Antibody swaps against a Nocardioides STAS domain

The target is a STAS domain-containing protein from Nocardioides: MQERPLSSAYDPDTRTLAFSGTVDETSLDVFRADIAAAGTPVVIDLSDVDYFPSVAIAALIGATRSDDGSASSELLAAEGTVAQRVLRICGLPHRTS

The starting antibody Fv, numbered sequentially along each chain, is: VH: DVQLQESGPSLVKPSQTLSLTCSVTGDSITDDAWSWIRKFPGNRLEYMGYVDDEGNAYYNPSLKSRISITRDTSKNQYYLDLNSVTTEDTATYYCANKAGDYWGQGTLVTVSA VL: DIVLTQSPATLSVTPGNSVSLSCRASQSVEAALHWYQQKSHESPRLLIKYVSMKESGIPSRFRGRGRGTRFRLSINSVETEDFGMYFCQQLFNDPITFGGGTKLEIK

Predicted complex (target, then binder):
Amino acid sequence: MQERPLSSAYDPDTRTLAFSGTVDETSLDVFRADIAAAGTPVVIDLSDVDYFPSVAIAALIGATRSDDGSASSELLAAEGTVAQRVLRICGLPHRTS
Amino acid sequence: DVQLQESGPSLVKPSQTLSLTCSVTGDSITDDAWSWIRKFPGNRLEYMGYVDDEGNAYYNPSLKSRISITRDTSKNQYYLDLNSVTTEDTATYYCANKAGDYWGQGTLVTVSA
Amino acid sequence: DIVLTQSPATLSVTPGNSVSLSCRASQSVEAALHWYQQKSHESPRLLIKYVSMKESGIPSRFRGRGRGTRFRLSINSVETEDFGMYFCQQLFNDPITFGGGTKLEIK
Repeated sequence: MQERPLSSAYDPDTRTLAFSGTVDETSLDVFRADIAAAGTPVVIDLSDVDYFPSVAIAALIGATRSDDGSASSELLAAEGTVAQRVLRICGLPHRTS
Repeated sequence: DVQLQESGPSLVKPSQTLSLTCSVTGDSITDDAWSWIRKFPGNRLEYMGYVDDEGNAYYNPSLKSRISITRDTSKNQYYLDLNSVTTEDTATYYCANKAGDYWGQGTLVTVSA
Repeated sequence: DIVLTQSPATLSVTPGNSVSLSCRASQSVEAALHWYQQKSHESPRLLIKYVSMKESGIPSRFRGRGRGTRFRLSINSVETEDFGMYFCQQLFNDPITFGGGTKLEIK
């Protein structure tokens, strides 16, 4: 199967930034930038991500922590999907669907 | 209610293989990554390795080619084999999920002639 | 291998006083650092994930902070139940490694 390039869509009604495709070394900067542009608080939905390496976890931690410990983003990943399994195995709190 | 329990011998002779079993209840082992950790006399912890949710194993280089971590999904168990043990392998052995949320009680294994 | 150096090795404290435990990494682990407590005859207990994310049921007196190579676990107003060993763990690079531990004991 061909890998889909990373893309995102922001839904302001639900404050949800939904990613699809592949997070890898070539797209990691875009991944971080899209999260930063969405602002906080935001729900980061990883349900449609095809590939999610452990290095991407660091980007999520950085995005969900504020410097002063105030408002944080929430992670969402549909149960059993690629990203959900990585989040669970790495122990990063998230909501499932 | 995920629970982990180590089982196996408490005494192993030098040069033999130490074999331990971790029995997991309350979750399927195919849904997580599972590790072995040991605590030496003197309270030093060593992360020995883990088997991921696809069955691939990752080992601490300090154990070189002596270690094997495998699983049996039909029994919901995973295993530690440590070859060619010496008295320096005497430790309390723990099974745990990789994230560290669930731990077994630990089993003391003494390597002695 | 990433080496985690914990200091002090032993910390004696009177209950009610506050303490801070140090963990230093030999190279950056970003925020991939956990803190465990282990009391005598018990398995390790995960206290804090990823520097500052407290596990369910962990009292507010526990606080983690740090980044990169320097991390601290603070315990405000130590209670008698807090005595035991404390370990930091990095999970940034394989092999996953633990610090040498700090023993928190009653003064």

All structures and binding outcomes here come from a model, and none has been measured.

Problem. Light-chain Lys49 hydrogen-bonds to target Gly91's backbone. Light-chain Tyr50 bonds to target Cys90's backbone and packs against Ile57, Ile61, Cys90 and Leu92. What do K49L and Y50N do together?

Solution. Predicted affinity is far lower, so the starting design remains the incumbent. The model cannot place the mutant reliably. Losing both lysine's amine and tyrosine's ring probably removes an anchor, though neither swap is isolated.

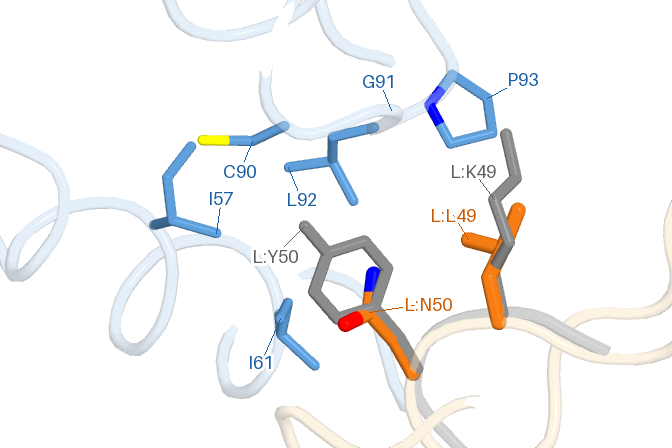
Light-chain K49L and Y50N, overlaid on the earlier pose near target Cys90 and Gly91, with old side chains gray, new ones orange and target residues blue. In every panel, a dashed line is a polar contact in that particular model; the text follows the consensus of the predictions, so the two can differ.

Problem. Light-chain Ala31 grazes target Ile61 and Arg65. How does A31E fare?

Solution. Predicted affinity is about the same, and the incumbent stays. Glu31 packs on Ile61 and forms a salt bridge with Arg65, while heavy-chain Asp32 gains one with target Arg88. These pairs may only repay the cost of shedding water.

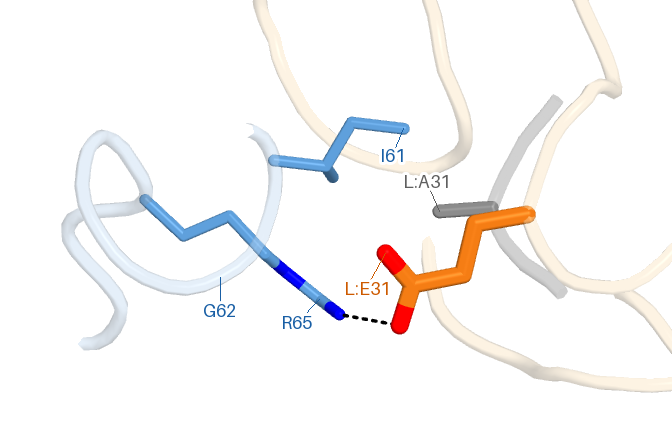
Light-chain A31E beside target Ile61, Gly62 and Arg65.

Problem. Heavy-chain Asp32 brushes target Arg88 and Ile89, and light-chain Ala32 has no stable contact. What follows from heavy-chain D32N with light-chain A32I?

Solution. The pair is predicted to improve binding, and this mutant becomes the incumbent. Asn32 remains peripheral, while Ile32 reaches target Ile57 and Ala58. Covering that nonpolar helix surface plausibly helps, but either swap could contribute.

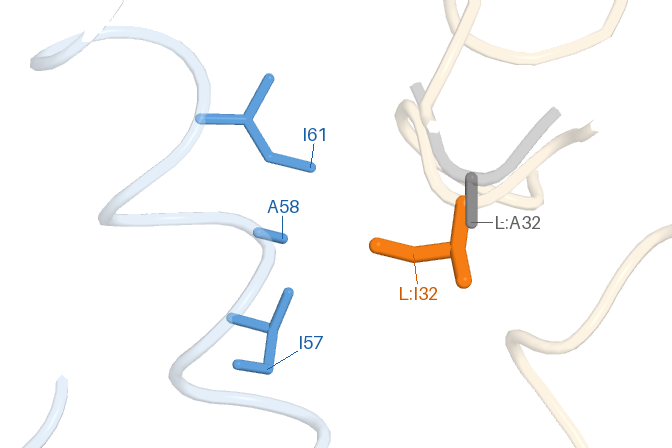
Light-chain A32I beside target Ile57, Ala58 and Ile61.

Problem. Heavy-chain Asn32 skims target Arg88 and Ile89, and light-chain Ala31 now rests on target Ile61. What about heavy-chain N32G with light-chain A31L?

Solution. The mutant is less likely to bind, by the model, and is dropped. Both positions keep their partners, so the contacts leave the decline unexplained.

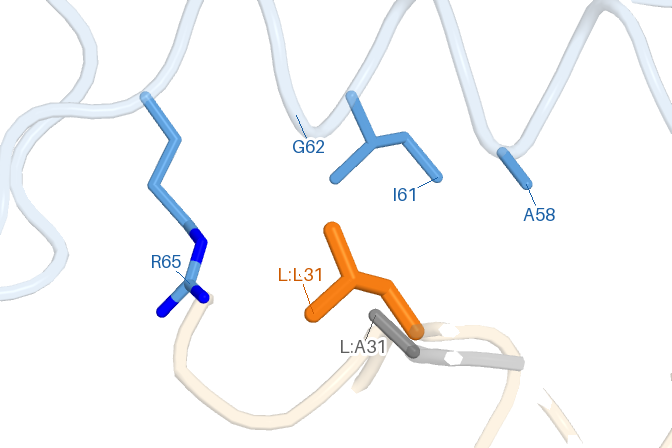
Light-chain A31L near target Ala58, Ile61 and Arg65.

Problem. Light-chain Tyr50 lies against target Ile57, Ile61 and Leu92 and bonds to Cys90's backbone. What does Y50W do?

Solution. It is predicted to impair binding, so tyrosine stays. Trp50 packs against all four residues but lacks the hydrogen bond, and light-chain Met53 loses target Leu92. The site seems to suit tyrosine's size and hydroxyl.

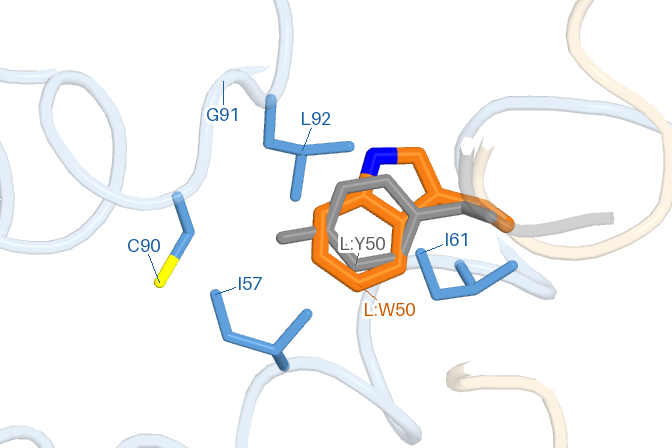
Light-chain Y50W among target Ile57, Ile61, Cys90 and Leu92.

Problem. Heavy-chain Lys98, in CDR-H3, makes no lasting target contact. How does K98Y compare?

Solution. Predicted affinity is higher, making this mutant the incumbent. Tyr98 packs against target Ile89 and Cys90. A ring probably covers these nonpolar side chains better than a flexible, charged lysine can.

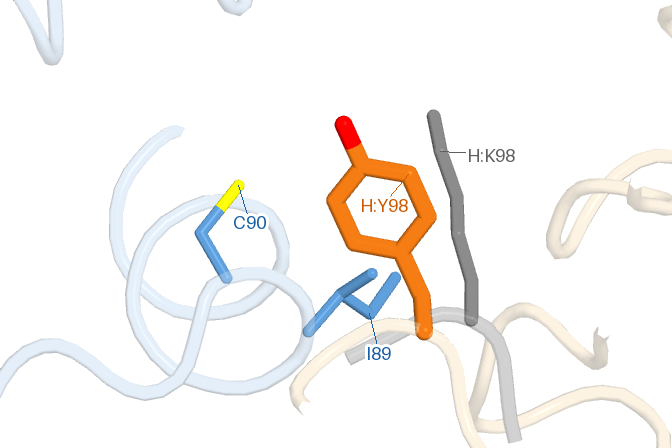
Heavy-chain K98Y beside target Ile89 and Cys90.

Problem. Light-chain Lys49, a framework residue, touches target Gly91 and bonds to its backbone. What happens with K49W?

Solution. The mutant is far less likely to bind, by the model, and lysine is retained. Trp49 still touches Gly91, but the hydrogen bond disappears and heavy-chain Tyr98 loses target Cys90. The exposed loop backbone apparently favors a slender hydrogen-bond donor over a bulky ring.

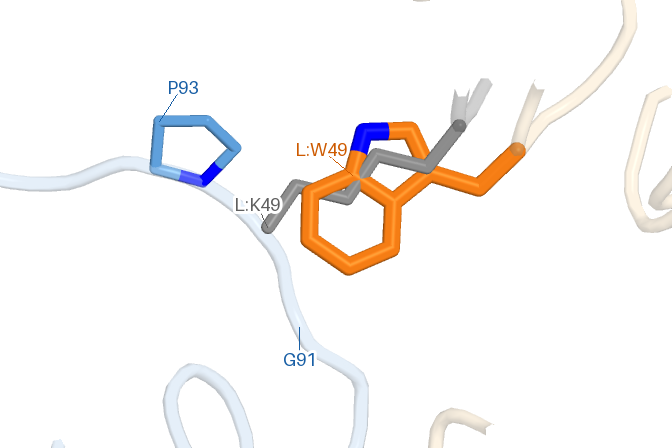
Light-chain K49W beside target Gly91 and Pro93.

Problem. Heavy-chain Asp31 forms a salt bridge with target Arg85 and a backbone hydrogen bond to Arg88. What does D31E change?

Solution. Predicted affinity holds level, as does the incumbent. The longer Glu31 pairs with both arginines and keeps the backbone bond, while light-chain Ile32 loses target Ile57. Extra charge pairing seems worth little here.

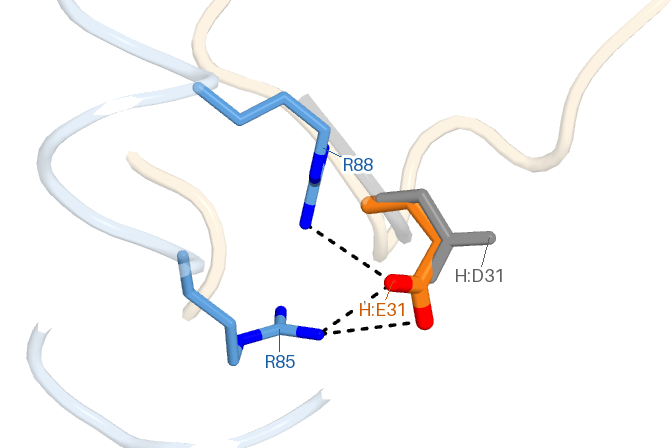
Heavy-chain D31E beside target Arg85 and Arg88.

Problem. Light-chain Ile32 packs against target Ile57 and Ala58. How does I32L fare?

Solution. Binding is predicted to be similar, and isoleucine stays. Leu32 keeps only Ala58, suggesting that the Ile57 contact is dispensable at this position.

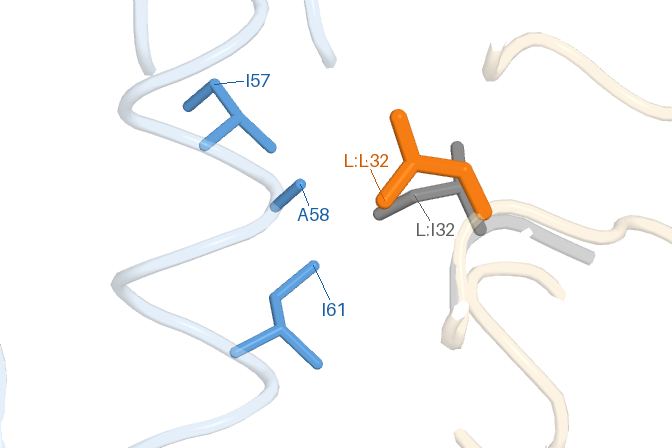
Light-chain I32L near target Ile57, Ala58 and Ile61.

Problem. Heavy-chain Tyr98 covers target Ile89 and Cys90. Light-chain Tyr50 meets target Ile57, Ile61, Leu92 and Cys90's backbone. What do heavy-chain Y98G and light-chain Y50D do?

Solution. They are predicted to impair binding severely and are discarded. The antibody adopts another pose, with Gly98 just grazing Ile89 and Asp50 touching target Pro53 and hydrogen-bonding to Ser54. Without either ring, the hydrophobic patch probably offers too little hold.

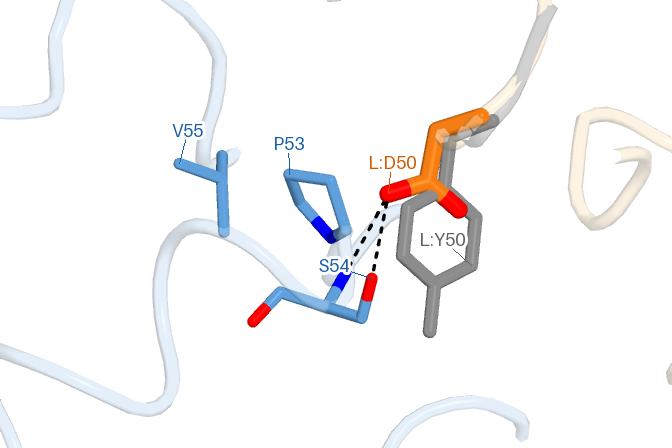
Light-chain Y50D near target Pro53, Ser54 and Val55, with the earlier binder overlaid on the mutant's pose.

Problem. Heavy-chain Asp31 pairs with target Arg85 and makes a backbone bond to Arg88. What is the effect of D31N?

Solution. Predicted affinity barely moves, and the incumbent stands. Asn31 keeps the backbone bond but not the salt bridge. Heavy-chain Thr30 also loses its backbone bond to Arg85, and light-chain Ile32 loses target Ile57. The negative charge appears optional.

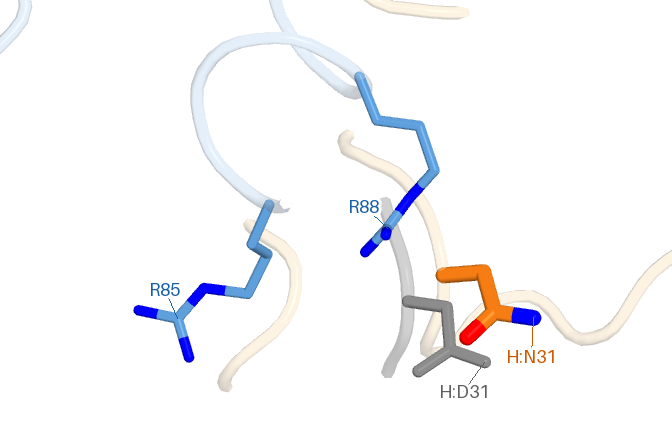
Heavy-chain D31N beside target Arg85 and Arg88.

Problem. Heavy-chain Asp31 engages target Arg85 and Arg88, while light-chain Ile32 meets target Ile57 and Ala58. What comes of heavy-chain D31Y with light-chain I32G?

Solution. Predicted affinity is lower, so neither is kept. Tyr31 retains only the backbone bond to Arg88, and Gly32 has no stable contact. Since asparagine is tolerated at heavy-chain 31, lost packing at light-chain 32 is a likelier cause than lost charge, though tyrosine's bulk may matter too.

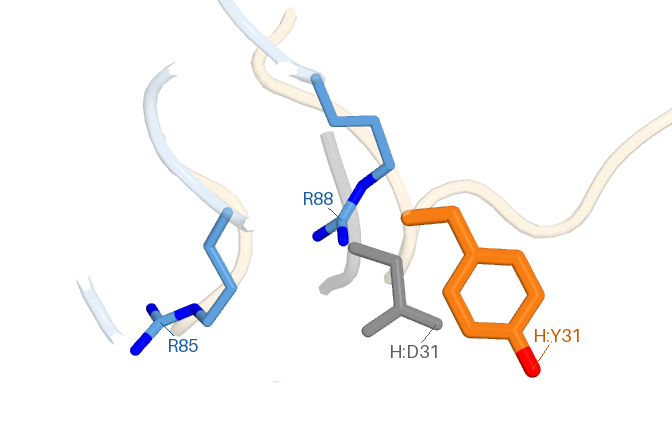
Heavy-chain D31Y beside target Arg85 and Arg88.

Problem. Heavy-chain Tyr98 sits on target Ile89 and Cys90. Light-chain Glu30 forms a salt bridge with target Arg32 and touches Ala58. How do heavy-chain Y98V and light-chain E30Q fare?

Solution. By the model, this mutant is much less likely to bind, and it is set aside. The pose changes, leaving Val98 on Ile89 alone and Gln30 brushing target Val82. The shorter reach, the missing charge or both could be responsible.

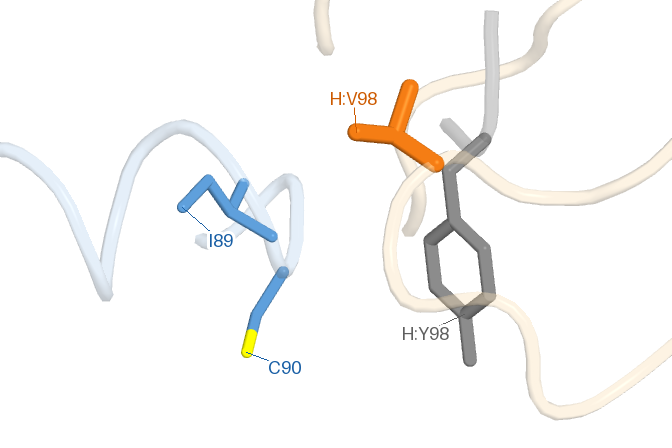
Heavy-chain Y98V beside target Ile89 and Cys90.

Problem. Light-chain Met53 packs against target Arg65, Leu92 and Pro93. What does M53Y do?

Solution. Binding is predicted to stay about the same, so methionine remains. Tyr53 keeps Arg65 and Pro93 but loses Leu92. This spot seems to accept either a flexible chain or a ring.

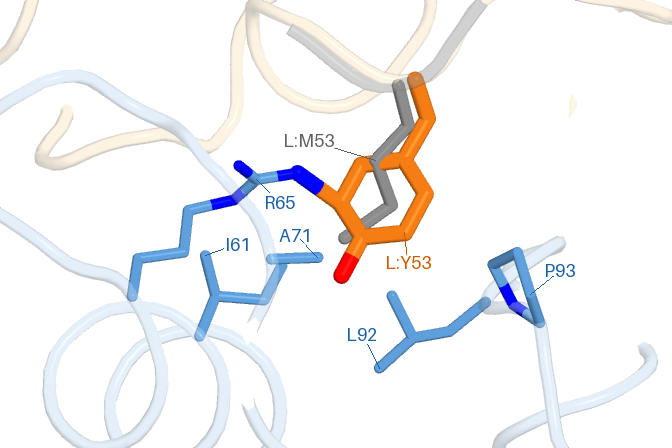
Light-chain M53Y near target Arg65, Leu92 and Pro93.

Problem. Light-chain Ile32 contacts target Ile57 and Ala58. What happens with I32V?

Solution. Predicted affinity is essentially unchanged, and the incumbent holds. Like leucine, valine keeps only Ala58, so a modest branched side chain appears sufficient.

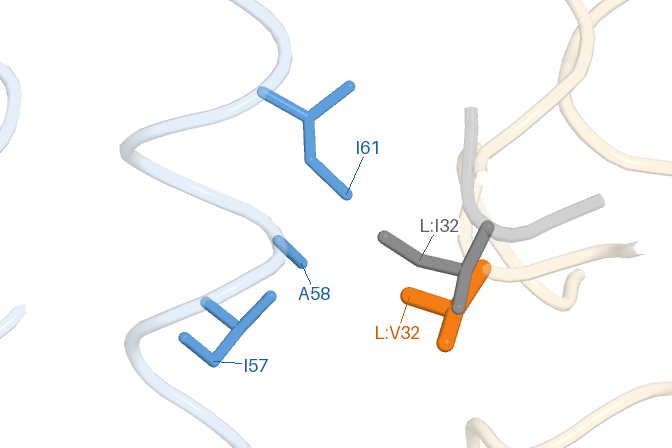
Light-chain I32V near target Ile57, Ala58 and Ile61.

Problem. Heavy-chain Asp31 has its salt bridge to target Arg85 and backbone bond to Arg88. How does D31V compare?

Solution. The mutant is about as likely to bind, by the model, and aspartate stays. Val31 packs against both arginines, and heavy-chain Asp27 gains a salt bridge with Arg88. These contacts may offset the lost polar ones.

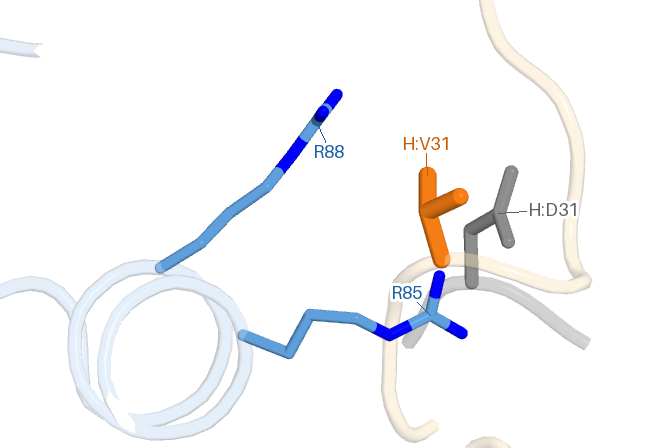
Heavy-chain D31V beside target Arg85 and Arg88.

The best design carries heavy-chain D32N and K98Y with light-chain A32I. Its predicted affinity is far higher than the starting design's, and the modelled interface is moderately confident.

Its sequence is: VH: DVQLQESGPSLVKPSQTLSLTCSVTGDSITDNAWSWIRKFPGNRLEYMGYVDDEGNAYYNPSLKSRISITRDTSKNQYYLDLNSVTTEDTATYYCANYAGDYWGQGTLVTVSA VL: DIVLTQSPATLSVTPGNSVSLSCRASQSVEAILHWYQQKSHESPRLLIKYVSMKESGIPSRFRGRGRGTRFRLSINSVETEDFGMYFCQQLFNDPITFGGGTKLEIK

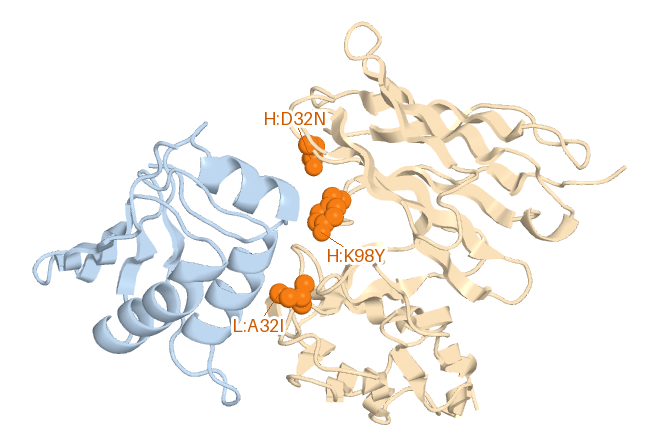
The final complex, with the target pale blue, the binder pale orange and side chains that differ from the start as orange spheres.

The predictions favor covering the target's hydrophobic patch while hydrogen-bonding to the backbone beside it. They prefer tyrosine at heavy-chain 98 over target Ile89 and Cys90, tyrosine at light-chain 50 against target Ile57, Ile61, Leu92 and Cys90's backbone, and lysine at light-chain 49 for target Gly91. Light-chain 32 suits isoleucine, leucine or valine against target Ala58. Light-chain Glu30, opposite target Arg32, is worth keeping, although it is never tested alone.

Heavy-chain 31 and light-chain 53 tolerate more variety, and added salt bridges to target Arg65 or Arg88 bring no predicted gain. The model disfavors tryptophan at light-chain 49 or 50, as well as the paired swaps that strip away either tyrosine ring or the side chain at light-chain 32.